The target is dynein light chain roadblock from Trichinellida.

Target sequence: MGDVQETIKRLQSQENVMGVILLDDIGRSILSTLNSELTKQFAVTCHPLLEKTRQAMRELDPANSVSFLHVRTKKHEIMISPDRNFSLLVIINPSE

Starting minibinder: SELREIIEDLAAALFQVLEQREEEFPDDPEFLREIRRQFAVFRGLLQALARDDDDDDDDDEVEFSVEFENANGRRFRFRLRITN

Predicted complex (target, then binder):
Amino acid sequence: MGDVQETIKRLQSQENVMGVILLDDIGRSILSTLNSELTKQFAVTCHPLLEKTRQAMRELDPANSVSFLHVRTKKHEIMISPDRNFSLLVIINPSE
Amino acid sequence: SELREIIEDLAAALFQVLEQREEEFPDDPEFLREIRRQFAVFRGLLQALARDDDDDDDDDEVEFSVEFENANGRRFRFRLRITN
């Protein structure tokens, strides 16, 4: 339980990590290493993306369970590790 | 540093998924078409993630990868490339 905050700090310390955000099951930020404006921007985009992905996978087969999402753009790399009650977001600036 | 292992385990697990090059997903054309149909609705959301307010990017390309586990406990991955 206390490992969540230490895990977030360790992830934030990794090279090229811009921020780490922990969301609850309705997309509200529980913990974030980013300011409130950036946290909201990523949360309001990433949470619906995850929920839509879950819906799409369940339409194909109701037993499908999403375990990982990765979004890569020129500006950002976003990794989403979903859990039943939480989602861990790691935002990375690409090297170079 | 002792908790560095936890951080590296989480990061390694995430990167290991991303390093899988071959799709274990069936090459069923109907499945791939349905996946693209379902994810076409995400286009606006994915483009918002790709853009910065001051971005002069002439290539708004977003790569989107999903790993999922089916009823048999097998892991599958697919990748979509979305451009404007």

All structures and changes in binding described here come from computation, not from measurement.

The first step swaps three binder residues, E2D/F42Y/F64Y. E2 has no steady contact, F42 in the second helix rests on target L49, K52 and T53, and F64 in the first strand lies against target L49, L69 and V71. Computed binding goes down, and the starting design remains the incumbent. The variant cannot be placed reliably on the target. Adding hydroxyls to largely nonpolar contacts may be costly, though no swap is tested alone.

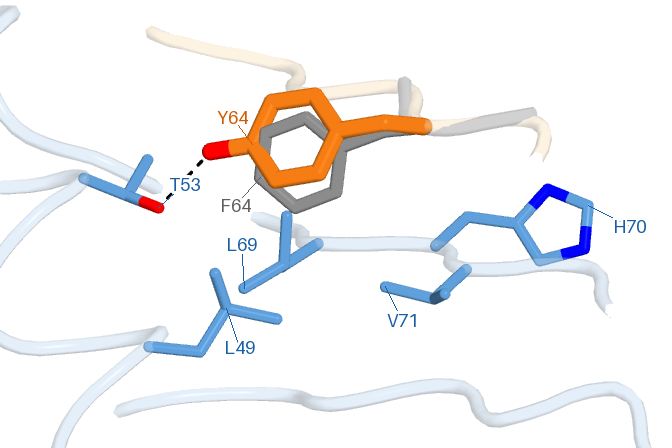
F64Y near target L49, L69 and V71, with the old side chain in gray, the new one in orange and target residues in blue. The close-ups each come from a single predicted structure, whose polar contacts are dashed; the description keeps to bonds found in a majority of the models.

Next comes I7V/L46T/F64H. Binder I7, in the first helix, touches target T7, L46 touches target L49, and F64 covers the patch just described. The calculation disfavors the set, which is dropped. Again no dependable binding mode emerges, perhaps because threonine and histidine both bring polar atoms to the hydrophobic surface around target L49.

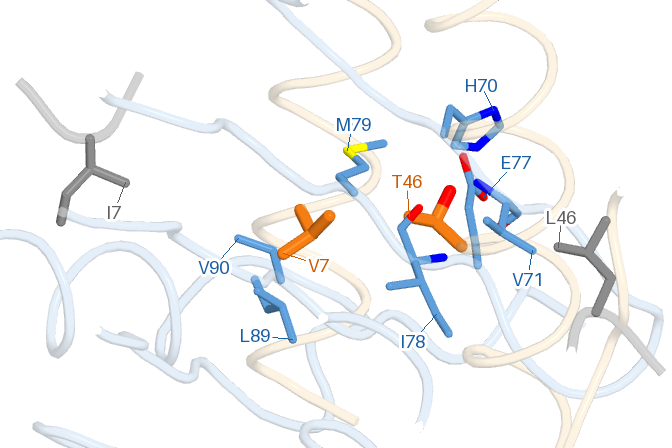
I7V and L46T, with the variant overlaid on the earlier pose, near target V71, I78, M79 and V90.

Q38R alters a second-helix residue that lies against target A56 and E59 and hydrogen-bonds to the latter. The modelled interaction gets stronger, making this variant the incumbent. R38 forms a salt bridge with target E59 and contacts A56 and L60, so its long, positively charged chain probably suits an acid bordered by nonpolar residues. Farther away, binder L3 picks up target V4, and binder E8 bonds to target T7 and R10.

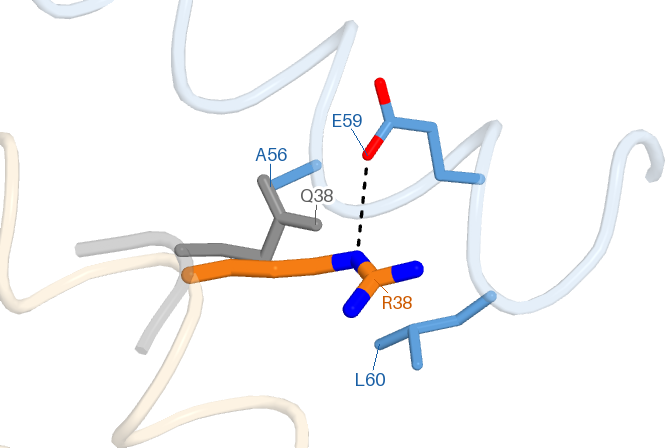
Q38R beside target A56, E59 and L60.

R38N/F42I/F78L changes that arginine along with binder F42, now on target K52 and T53, and second-strand F78, on target M57. The combination is predicted to destabilize the complex and is not kept. N38 trades the salt bridge for a hydrogen bond, I42 touches only target K52, and L78 still reaches target M57. The binder also shifts, shedding contacts from its first helix. Shorter side chains plausibly cover this face less well.

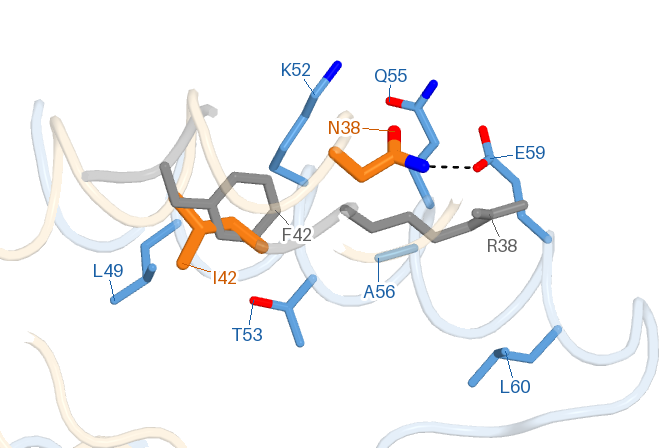
F42I and R38N with target K52, T53, A56, E59 and L60.

In the first helix, I6H replaces a residue touching target D83 and F86. Computed binding is essentially unchanged, so the incumbent stays. Histidine keeps only the contact with target F86, suggesting that the one with D83 contributes little.

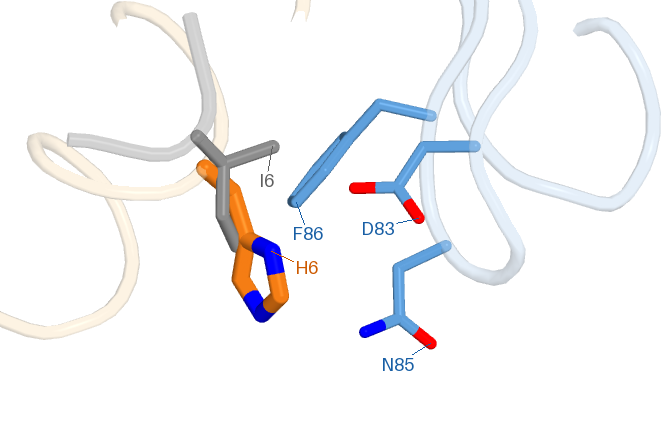
I6H next to target D83 and F86.

E67Y falls in the binder's first strand, where E67 makes backbone hydrogen bonds with target S67 and F68 and also leans on F68. The calculation favors the swap, and it is carried forward. Y67 has the same partners, while binder F39 loses target T53, so the contacts do not explain the gain. An aromatic ring may simply be a better neighbor for target F68 than a carboxylate.

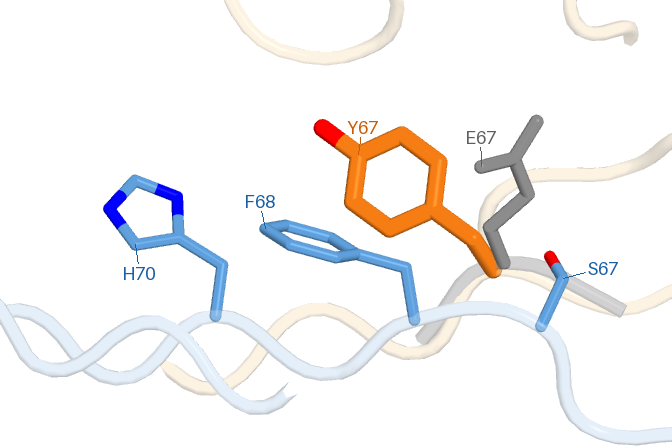
E67Y alongside target S67, F68 and H70.

The following step, L49E, changes a second-helix leucine that nestles against target T45, V71 and I78. The modelled interaction gets weaker, and leucine is retained. Glutamate only grazes target T45, while binder R38 and L45 lose target A56 and P48, respectively. The likely cause is a charge placed in a mostly hydrophobic recess.

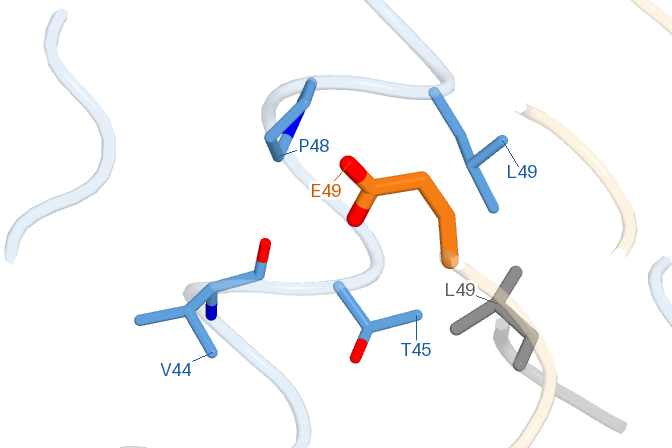
L49E near target T45, P48 and L49, with the old binder overlaid on the new pose.

R38M/D60E/E63A involves three charged binder residues. R38 pairs with target E59, D60 in a loop pairs with target K74, and E63 shares backbone hydrogen bonding with target R72. Computed binding goes down sharply, leaving the incumbent in place. The model finds no convincing arrangement for the complex. Methionine cannot form the salt bridge to target E59, which may matter, but the other swaps could share the cost.

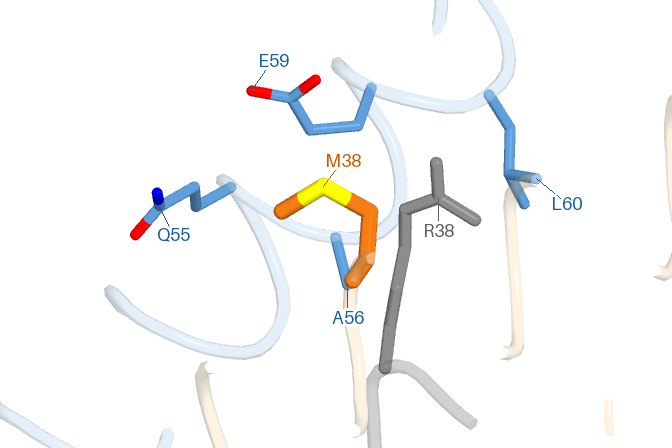
R38M with target A56, E59 and L60.

In E8H/L45Q/L49M/Y67F, binder E8 starts out on target T7, L45 on target P48 and K52, L49 in its recess, and Y67 paired with the target strand. The calculation strongly disfavors this variant, and it is set aside. H8 has no lasting contact, Q45 moves to target L49, M49 reaches target T45, L49 and V71 but not I78, and F67 keeps the tyrosine's partners. The losses at binder positions 8, 45 and 49 are plausible causes, though none is isolated.

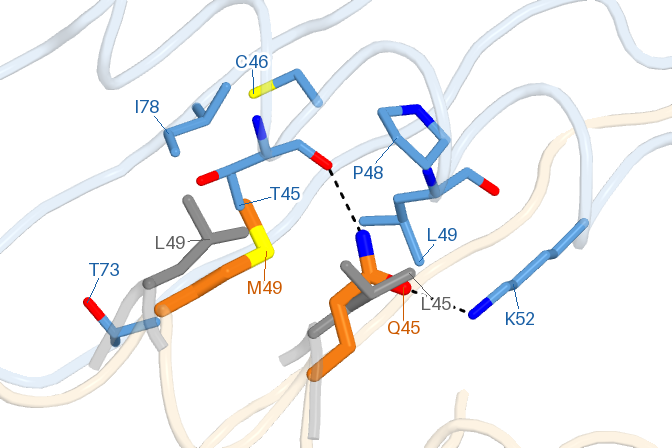
L49M and L45Q among target T45, P48, L49, K52 and I78.

A13T/S65N/F68S/E69N mainly concerns the binder's first strand. S65 and E69 bond through their backbones to target H70 and S65, respectively, and F68 rests on target M57 and N64. Helical A13 merely brushes target S81. The modelled interaction gets much weaker, so none of these swaps is kept. Strand pairing survives, N65 adds a hydrogen bond to target H70, and T13 remains marginal. S68 bonds to the backbone of target S65 but gives up the ring's packing, which the new polar contacts apparently cannot replace.

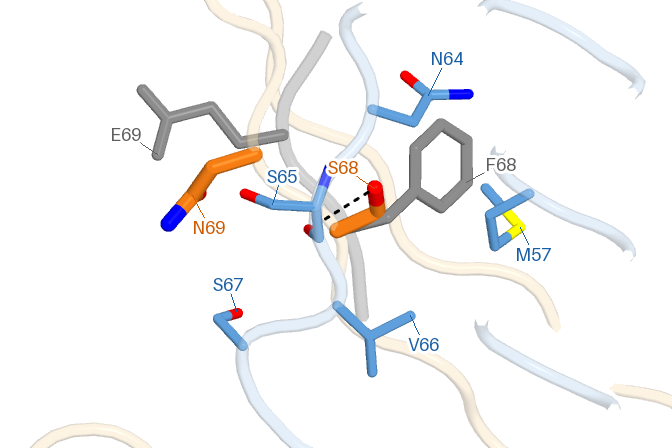
F68S and E69N opposite target M57, N64, S65 and S67.

L49Y returns to the binder leucine that contacts target T45, V71 and I78. This swap is predicted to destabilize the complex severely, and the incumbent stands. No reliable pose is obtained. Tyrosine is probably too bulky or too polar at its tip, and the glutamate result likewise points to a site suited to a medium-sized aliphatic chain.

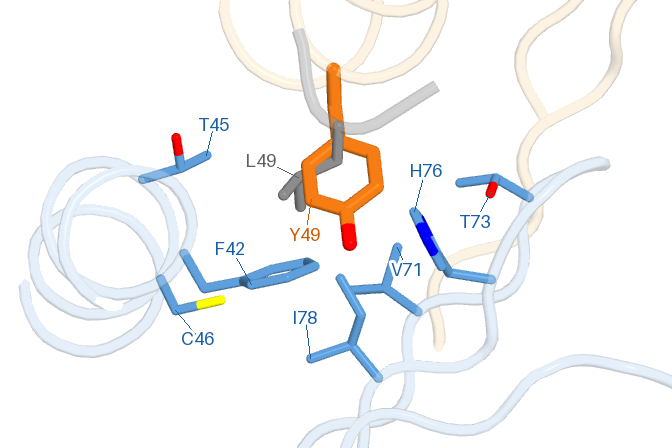
L49Y, with the variant overlaid on the earlier pose, near target F42, T45, V71 and I78.

L14V/D59P/F64I/F68Y spans much of the binder. First-helix L14 sits on target F68, M79 and V90, loop residue D59 has no steady partner, F64 covers target L49, L69 and V71, and F68 meets target M57 and N64. Computed binding goes up, and all four swaps enter the incumbent. V14 exchanges target M79 for L11, I64 keeps target L49 and V71, Y68 retains both partners, and P59 stays clear of the target. Binder A13, F15 and V17 gain target F68, R10 and M79, respectively. The smaller valine may let the first helix settle more closely, but the credit belongs to the set.

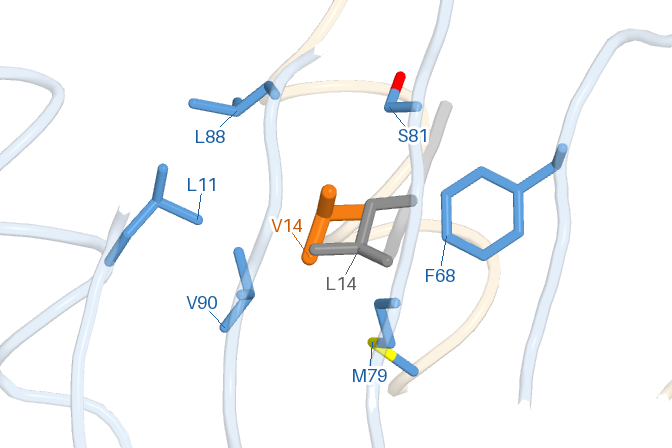
L14V surrounded by target L11, F68, M79 and V90.

D56S changes a binder loop residue that forms a salt bridge with target K74. The calculation shows no clear preference, and the swap is not adopted. Serine makes no persistent contact, so this bridge seems dispensable, perhaps because the surrounding acidic loop offers substitutes.

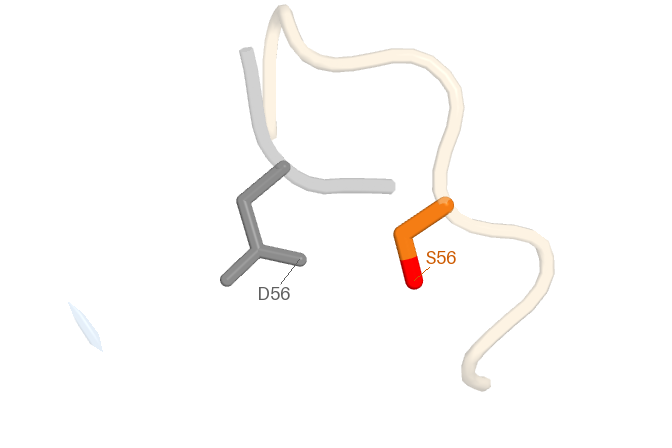
D56S, with the old binder overlaid on the new pose and no target residue close enough to draw.

A13M/F15M/D53L alters both binder helices. A13 touches target F68, F15 lies on target R10, L11 and Q14, and D53, near the end of the second helix, pairs with target K75. The trio is predicted to stabilize the complex and becomes the incumbent. M13 stays on target F68, and M15 keeps target L11 and Q14. L53 gives up the salt bridge to lie against target F42, H76 and I78, with a backbone hydrogen bond to H76. This new hydrophobic contact is a likely contributor, although the methionines may also help.

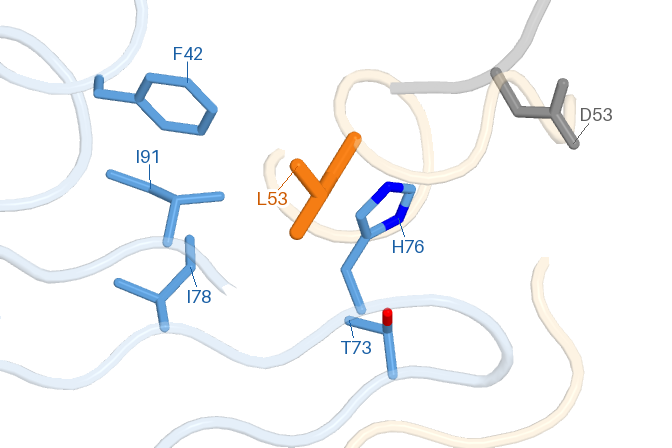
D53L near target F42, H76 and I78, with the old binder overlaid on the new pose.

R38N/L53G/A71P replaces that leucine, the arginine paired with target E59, and a binder loop alanine that skims target D61, A63 and N64. The modelled interaction gets weaker, and the incumbent is unchanged. P71 settles on target D61 and A63, but N38 and G53 have no stable contacts, and binder F39 and F42 also lose partners. The second helix probably loses anchoring, and glycine may make it less stable as well.

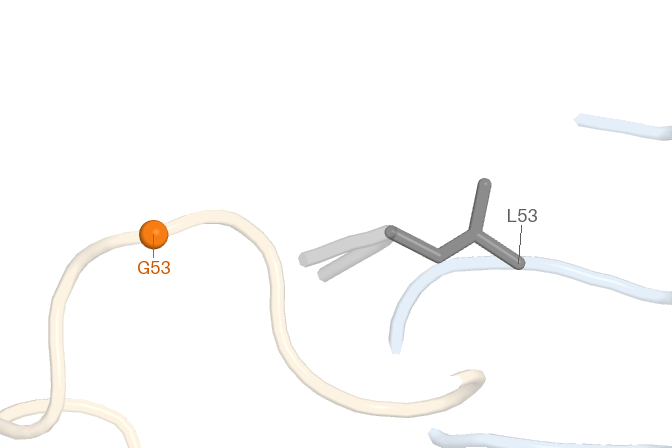
L53G, with the old binder overlaid on the new pose and no target residue within drawing range.

F25W enlarges a binder loop residue resting on target S67. Computed binding holds about level, and phenylalanine stays. Tryptophan touches the same serine, suggesting that the larger ring finds little more to grip.

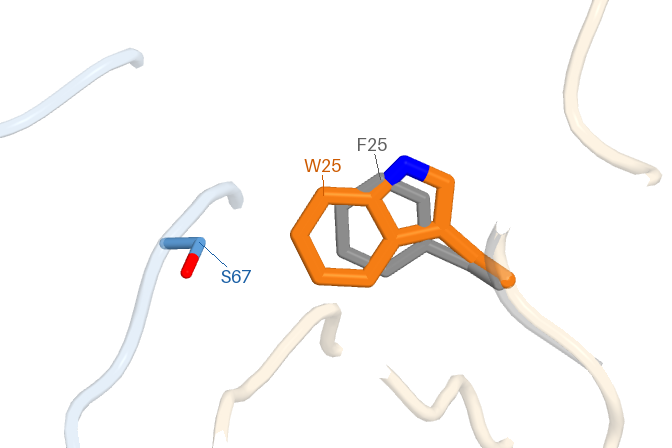
F25W beside target S67.

The best design overall is the incumbent formed at the A13M/F15M/D53L step, which also carries L14V, Q38R, D59P, F64I, E67Y and F68Y. Its computed binding is far stronger than that of the starting design, and its interface is modelled with confidence.

Final sequence: SELREIIEDLAAMVMQVLEQREEEFPDDPEFLREIRRRFAVFRGLLQALARDLDDDDDPDEVEISVYYENANGRRFRFRLRITN

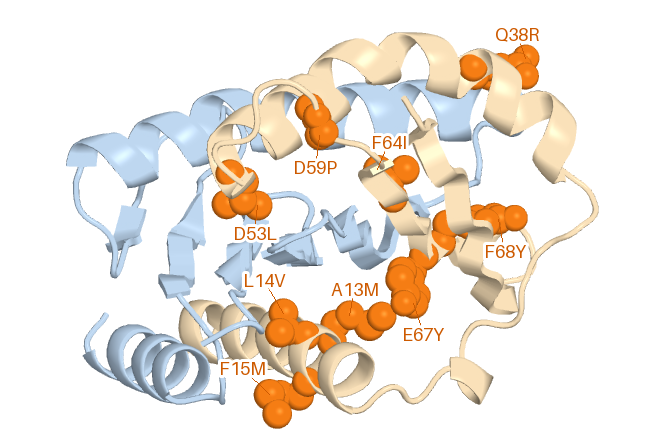
The final complex, with the target in pale blue, the binder in pale orange and side chains that differ from the start as orange spheres.

For this target, the predictions favor a binder strand paired with the target strand from S65 to R72, supported by two helices with largely hydrophobic contact faces. Single swaps give the clearest preferences: arginine at binder position 38 opposite target E59, tyrosine at 67 against target F68, and leucine at 49 near target T45 and I78. Evidence from combined swaps is less certain. It favors nonpolar residues at binder positions 42, 45, 46 and 64 around target L49, an aromatic ring at 68 on target M57, valine at 14 between target L11, F68 and V90, and leucine at 53 against target F42, H76 and I78.

Binder positions 6, 25 and 56 appear tolerant of the swaps tried. The predictions argue against glutamate or tyrosine at binder position 49 and, more tentatively, against removing the positive charge at 38, putting polar groups at 64, or trading hydrophobic packing for small polar side chains.